A tryptophan flanked by other aromatic residues was the landmark of this site on the target, an Agenet domain-containing protein. Nearby ran a loop rich in glutamates.

Target sequence: MRFLKNQKVEVCSKEEGFAGSFYEATILNPLYINGNEVFYKVEYKNLLEENETEPLVENVPQNEIRPLPPPLSNESGFSVNELVDVFANDGWWFGRITGKRGSYFSVYFPTTCDHIEYHVSLLRPHQDWVEQKWISYK

The starting design was an 82-residue minibinder: MSELSKEEVREFLEDLEKNDPDFSELAERLRRRRYSRKALAKLLSEFLKGREIPAEVLAEFFKEIGFPGFGVADFEEIYEEL

All structures and binding effects here were computed, and none was checked by experiment.

Initially, binder P68 lay against that tryptophan, target W93, along with target A88 and F109. Binder R29, R33 and Y35 gathered around target E52, while binder K63 paired with target D114. Swaps always refer to the binder, and the parent sequence means the best design at that point.

## Mutant 1: Y35K+D74Q

On this prediction, Y35K+D74Q made binding stronger. Loop residue Y35 had hydrogen-bonded to target E52, and lysine formed a salt bridge instead. In helix 5, D74 had sat near the like-charged target E16, whereas neutral glutamine hydrogen-bonded to the backbone of target T111.

Both swaps plausibly suited an acidic surface, though their effects could not be separated. Binder R33 lost its hold on target E52, but both swaps were carried forward.

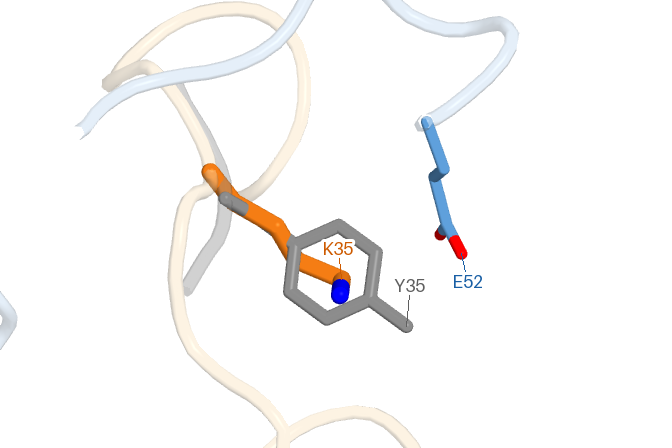
Y35K beside target E52, with the old side chain gray, the new one orange and target residues blue. Throughout, dashed lines are the polar contacts of just the one model drawn; the description keeps to bonds found in a majority of the models.

## Mutant 2: L30I+G66K

Making L30I+G66K raised predicted binding. Position 30 in helix 2 had no steady target contact either way. Loop residue G66 had offered only a backbone hydrogen bond to target Y118. Lysine kept it, rested against target I116 and Y118, and hydrogen-bonded to the backbone of target E117. Its long hydrocarbon stem probably suited that strand, although L30I may also have contributed. Both swaps stayed.

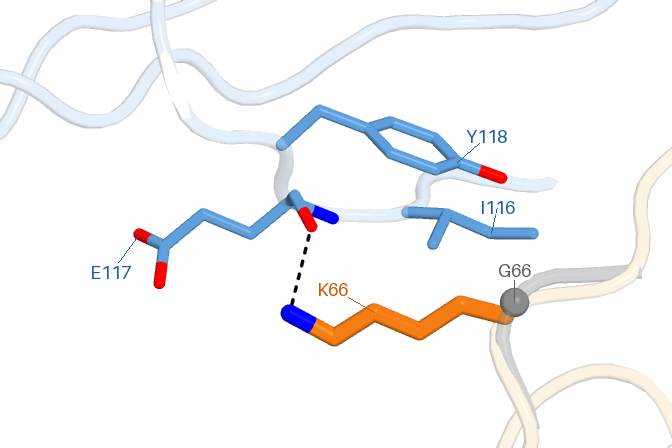
G66K with target I116, E117 and Y118.

## Mutant 3: R33K+S36D+E77M

Per the model, R33K+S36D+E77M moved binding sharply downward from the parent sequence. Binder R33 had hydrogen-bonded to target N89, S36 had grazed target L47 and L56, and E77 had sat near target E16. The mutant could not be placed reliably, so its contacts were unknown. A carboxylate beside two leucines was one possible problem.

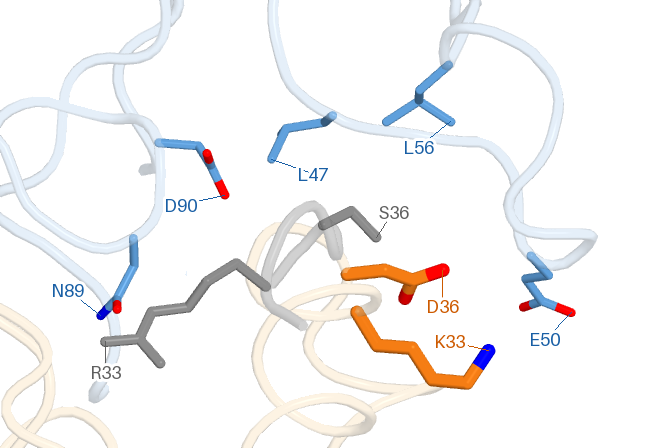
R33K and S36D overlaid on the earlier pose, with target L47, E50, L56, N89 and D90.

## Mutant 4: F12E+R33G+A39R

With F12E+R33G+A39R, the modelled association seemed to improve. A39 in helix 3 had hardly reached target E50. Arginine lay against that residue, hydrogen-bonded to its backbone and formed a salt bridge with target E52. R33G gave up the contact with target N89, and position 12 in helix 1 stayed off the interface.

Binder R34 also gained packing against target N46, and K66 a backbone hydrogen bond to target N89. Reaching the acidic loop was a likely benefit, but glycine may also have let the binder loop settle. All three swaps joined the parent sequence.

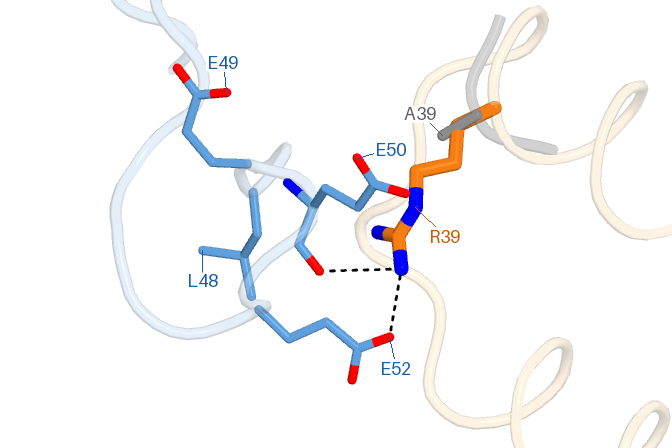
A39R with target L48, E49, E50 and E52.

## Mutant 5: R34E+K35T

The computed verdict on R34E+K35T was strongly destabilizing for binding. Binder R34 had tied its loop to target N46, L48 and D90, while K35 paired with target E52. No dependable pose emerged. Reversing one positive charge and removing another probably clashed with this acidic region.

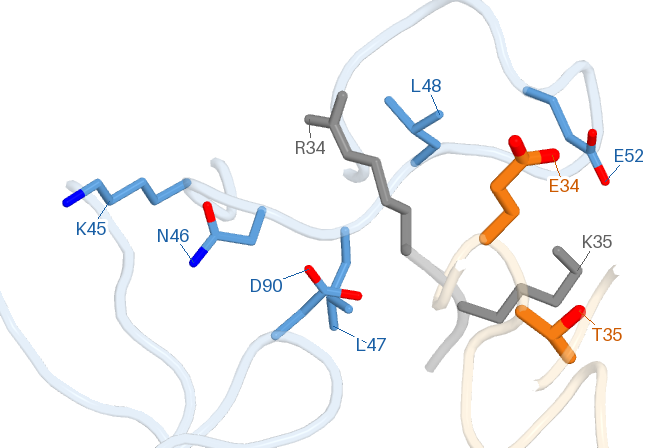
R34E+K35T overlaid on the earlier pose, near target N46, L48, E52 and D90.

## Mutant 6: V9I+S24V

V9I+S24V left predicted binding about the same. These positions, in helices 1 and 2, made no lasting target contact before or after. Binder K66 lost its backbone bond to target N89 and E77 came close to target E16, with little apparent cost. The parent sequence was retained.

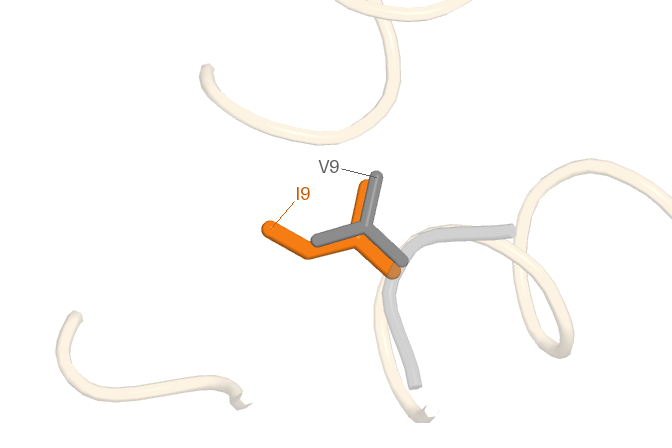
V9I, with no target residue close enough to draw.

## Mutant 7: K66R+P68T

Introducing K66R+P68T sent predicted binding far down, leaving no trustworthy pose. Arginine preserved the charge of K66, though not necessarily its fit along target I116 and Y118. Threonine replaced the proline ring that had nestled against target A88, W93 and F109. Losing that rigid, nonpolar ring seemed the likelier cause, but it was not tested alone.

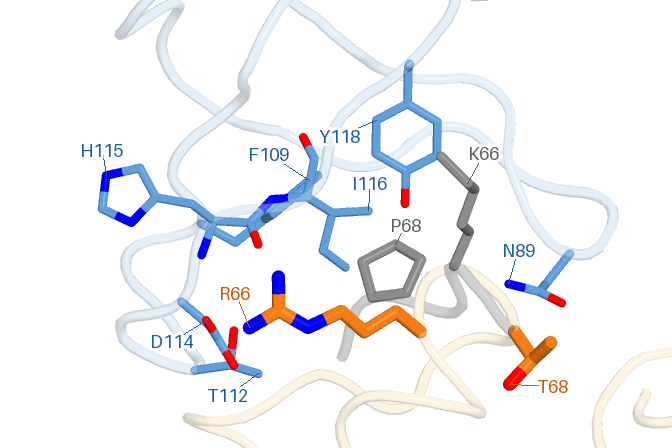
K66R+P68T overlaid on the earlier pose, near target N89, F109, I116 and Y118.

## Mutant 8: S36D+R37K

In the model, binding after S36D+R37K fell far below that of the parent sequence. R37 in helix 3 had leaned on target F18, and lysine lacks the flat guanidinium group that suits an aromatic ring. S36D again introduced charge where serine had skimmed target L47 and L56. With the mutant's placement uncertain, either could have been responsible.

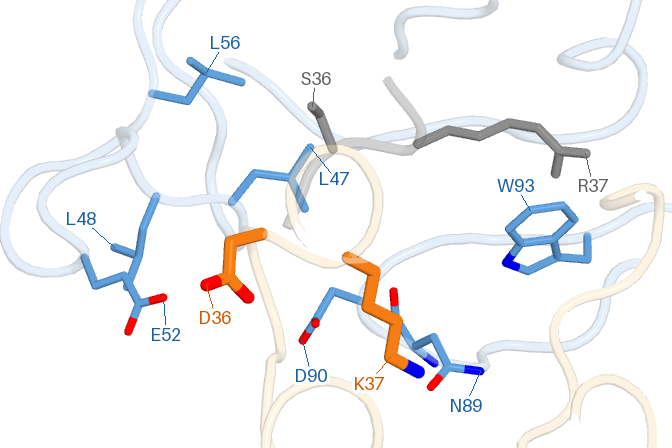
S36D+R37K overlaid on the earlier pose, near target L47, L56, D90 and W93.

## Mutant 9: A27I+A41K+L48M

With A27I+A41K+L48M, the predicted association seemed to deteriorate badly, and no reliable complex formed. None of these residues in helices 2 and 3 had steadily touched the target, so contacts did not explain the result. Disturbed packing within the binder was one possibility.

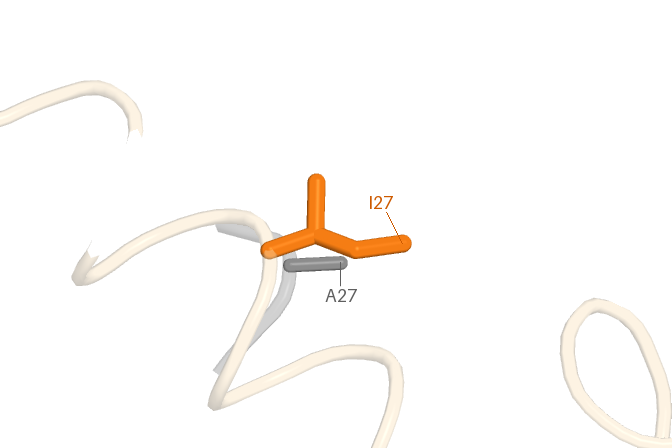
A27I overlaid on the earlier pose, with no target residue near enough to draw.

## Mutant 10: P68K+G69A

P68K+G69A came out as strongly destabilizing for modelled binding. A flexible, charged side chain replaced the proline at the target's aromatic patch. Alanine replaced a glycine that had only brushed target W93 and T112, perhaps restricting the loop's shape. There was no credible pose to check either idea against.

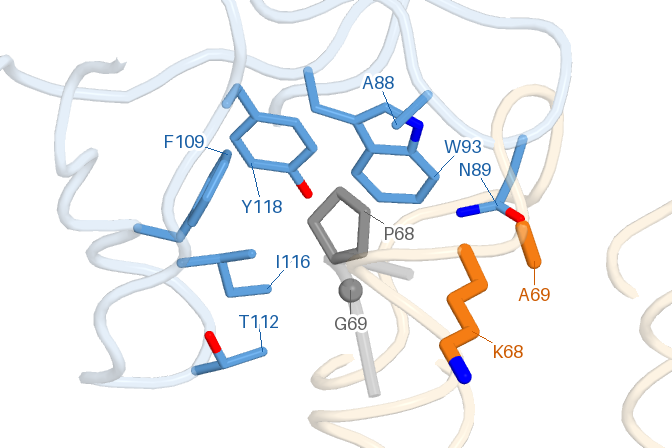
P68K+G69A overlaid on the earlier pose, near target A88, W93, F109 and T112.

## Mutant 11: G33L+R37Q

By this prediction, G33L+R37Q made binding much weaker. Glutamine lost the packing of R37 against target F18 and scarcely reached target W93. Leucine found no steady contact where glycine had grazed target D90. Binder R34 also lost its backbone bond to target D90, and R39 its packing on target E50, suggesting that the disturbance spread to neighbors.

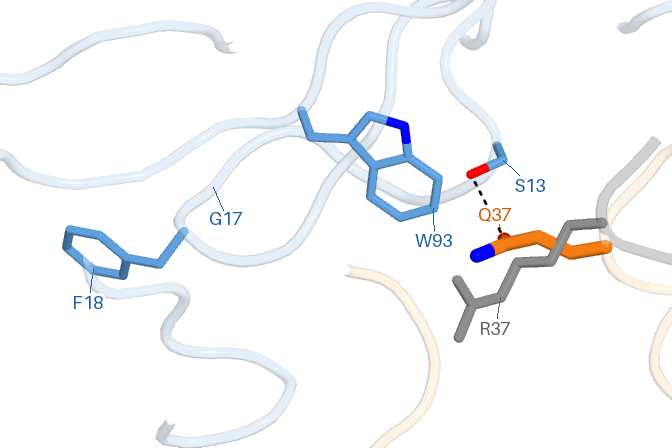
R37Q with target S13, G17, F18 and W93.

## Mutant 12: R34N+K35H+Q74L

Making R34N+K35H+Q74L brought expected binding down steeply. Asparagine at 34 still hydrogen-bonded to target N46, L48 and D90. However, histidine lost the salt bridge to target E52, and leucine could not supply the side-chain hydrogen bond to target T111. Binder K66 also lost its bond to target N89. Those missing polar links plausibly accounted for the drop.

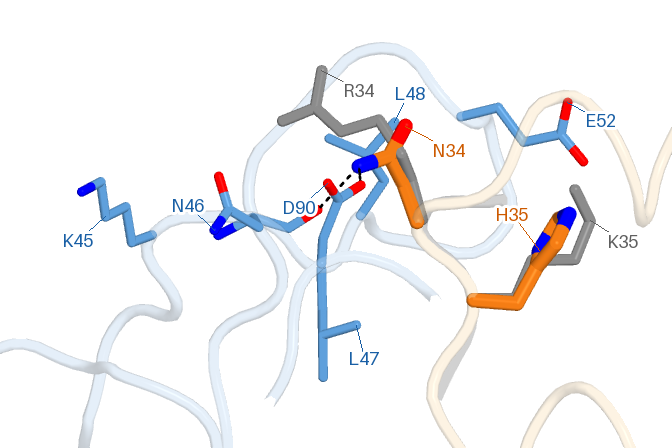
R34N and K35H with target N46, L47, L48, E52 and D90.

## Mutant 13: P68V+G71S

Per the model, P68V+G71S shifted binding far downward, with no settled pose. Loop residue G71 had made only glancing contact with target T112. Valine kept position 68 nonpolar, so the result hinted that proline's shape or backbone constraint mattered against target W93. Losing the glycine could also have hurt.

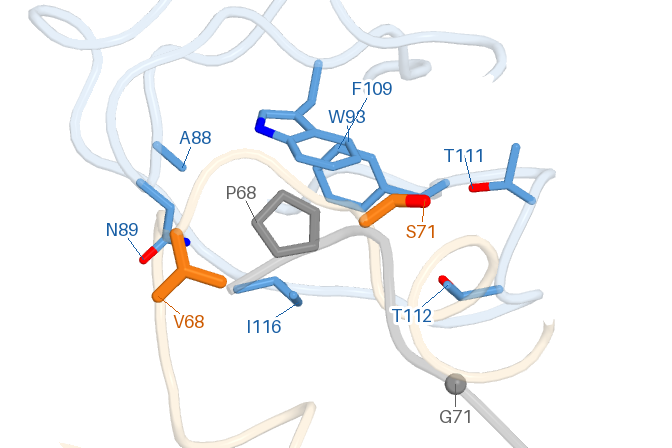
P68V+G71S overlaid on the earlier pose, near target A88, W93, F109 and T112.

## Mutant 14: S36D+R39Q

With S36D+R39Q, the computed association appeared much poorer. Neither new residue held a steady contact, so the links from R39 to target E50 and E52 vanished. The binder shifted, and its R34 traded hydrogen bonds with target N46 and L48 for contacts with target Y23 and Y44. Both swaps made the binder more negative, which probably weakened its attraction to the acidic loop.

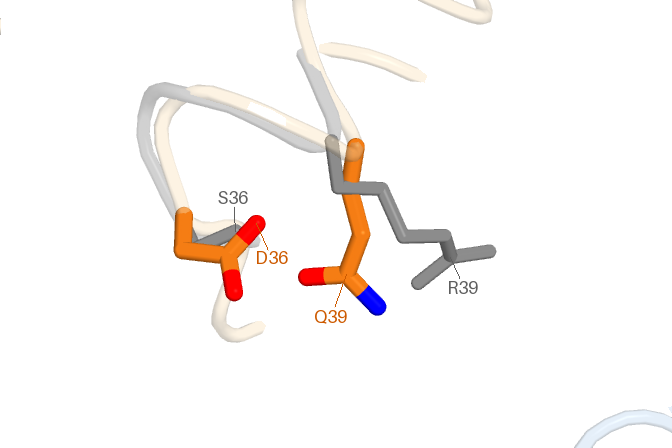
S36D+R39Q with the old binder laid onto the new pose and no target residue close enough to draw.

## Mutant 15: R37N+Q74E

The prediction for R37N+Q74E was a large loss of binding, without a reliable pose. Asparagine was probably too short to cover target F18 as arginine had. Glutamate removed the amide that had bonded to the backbone of target T111, and restored negative charge at a position once close to target E16.

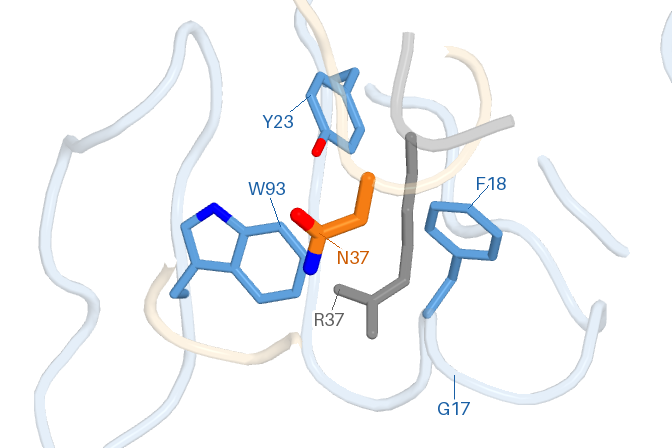
R37N with target G17, F18, Y23 and W93.

## Mutant 16: R37M+K38V+K63T

On this prediction, R37M+K38V+K63T made binding far weaker, and the pose was unresolved. R37 had contacted target F18, K63 in helix 4 had formed a salt bridge with target D114, and K38 had no steady partner. Removing three positive charges may have cost both specific contacts and general attraction.

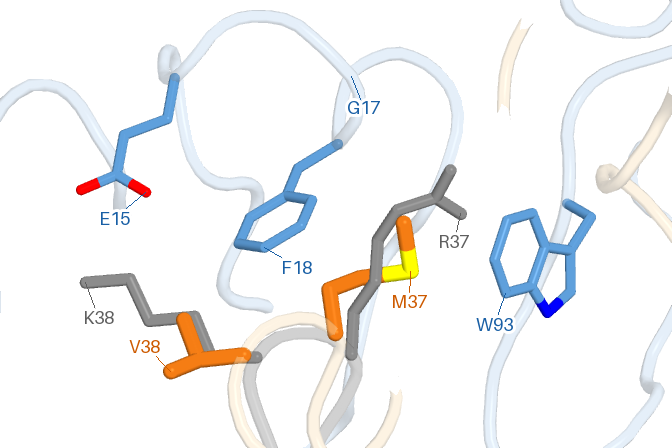
R37M and K38V overlaid on the earlier pose, with target E15, G17, F18 and W93.

## What the predictions favored

The best design was mutant 4, which carried F12E+L30I+R33G+Y35K+A39R+G66K+D74Q. It had a confidently modelled interface and was predicted to bind far better than the start.

Final sequence: MSELSKEEVREELEDLEKNDPDFSELAERIRRGRKSRKRLAKLLSEFLKGREIPAEVLAEFFKEIKFPGFGVAQFEEIYEEL

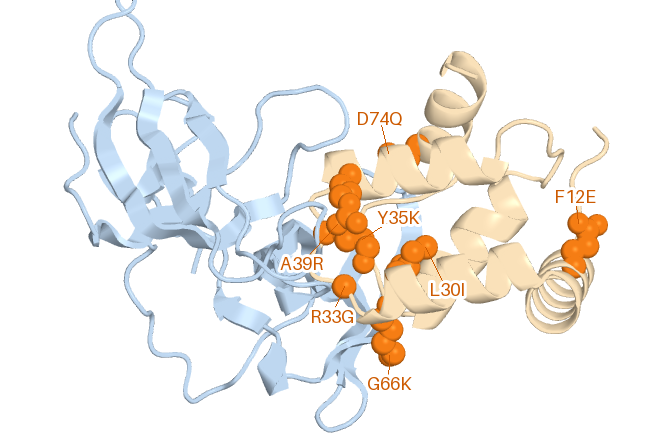
The final complex, with the target pale blue, the binder pale orange and side chains that differ from the start as orange spheres.

The predictions favored long, positive side chains facing the target's acids: binder R29, K35 and R39 around target E52, and K63 at target D114. Binder R34 secured the loop through hydrogen bonds to target N46, L48 and D90. On the aromatic side, they favored binder P68 against target A88, W93 and F109, R37 against target F18, and K66 along target I116 and Y118. Binder F67 covered target N89, and a neutral amide at 74 suited the backbone of target T111.

They disfavored acidic residues at binder 34, 36 and 74, loss of positive charge at 35 or 39, and every tested replacement of R37 or P68. Because swaps always came in groups, these preferences for individual positions remained inferences.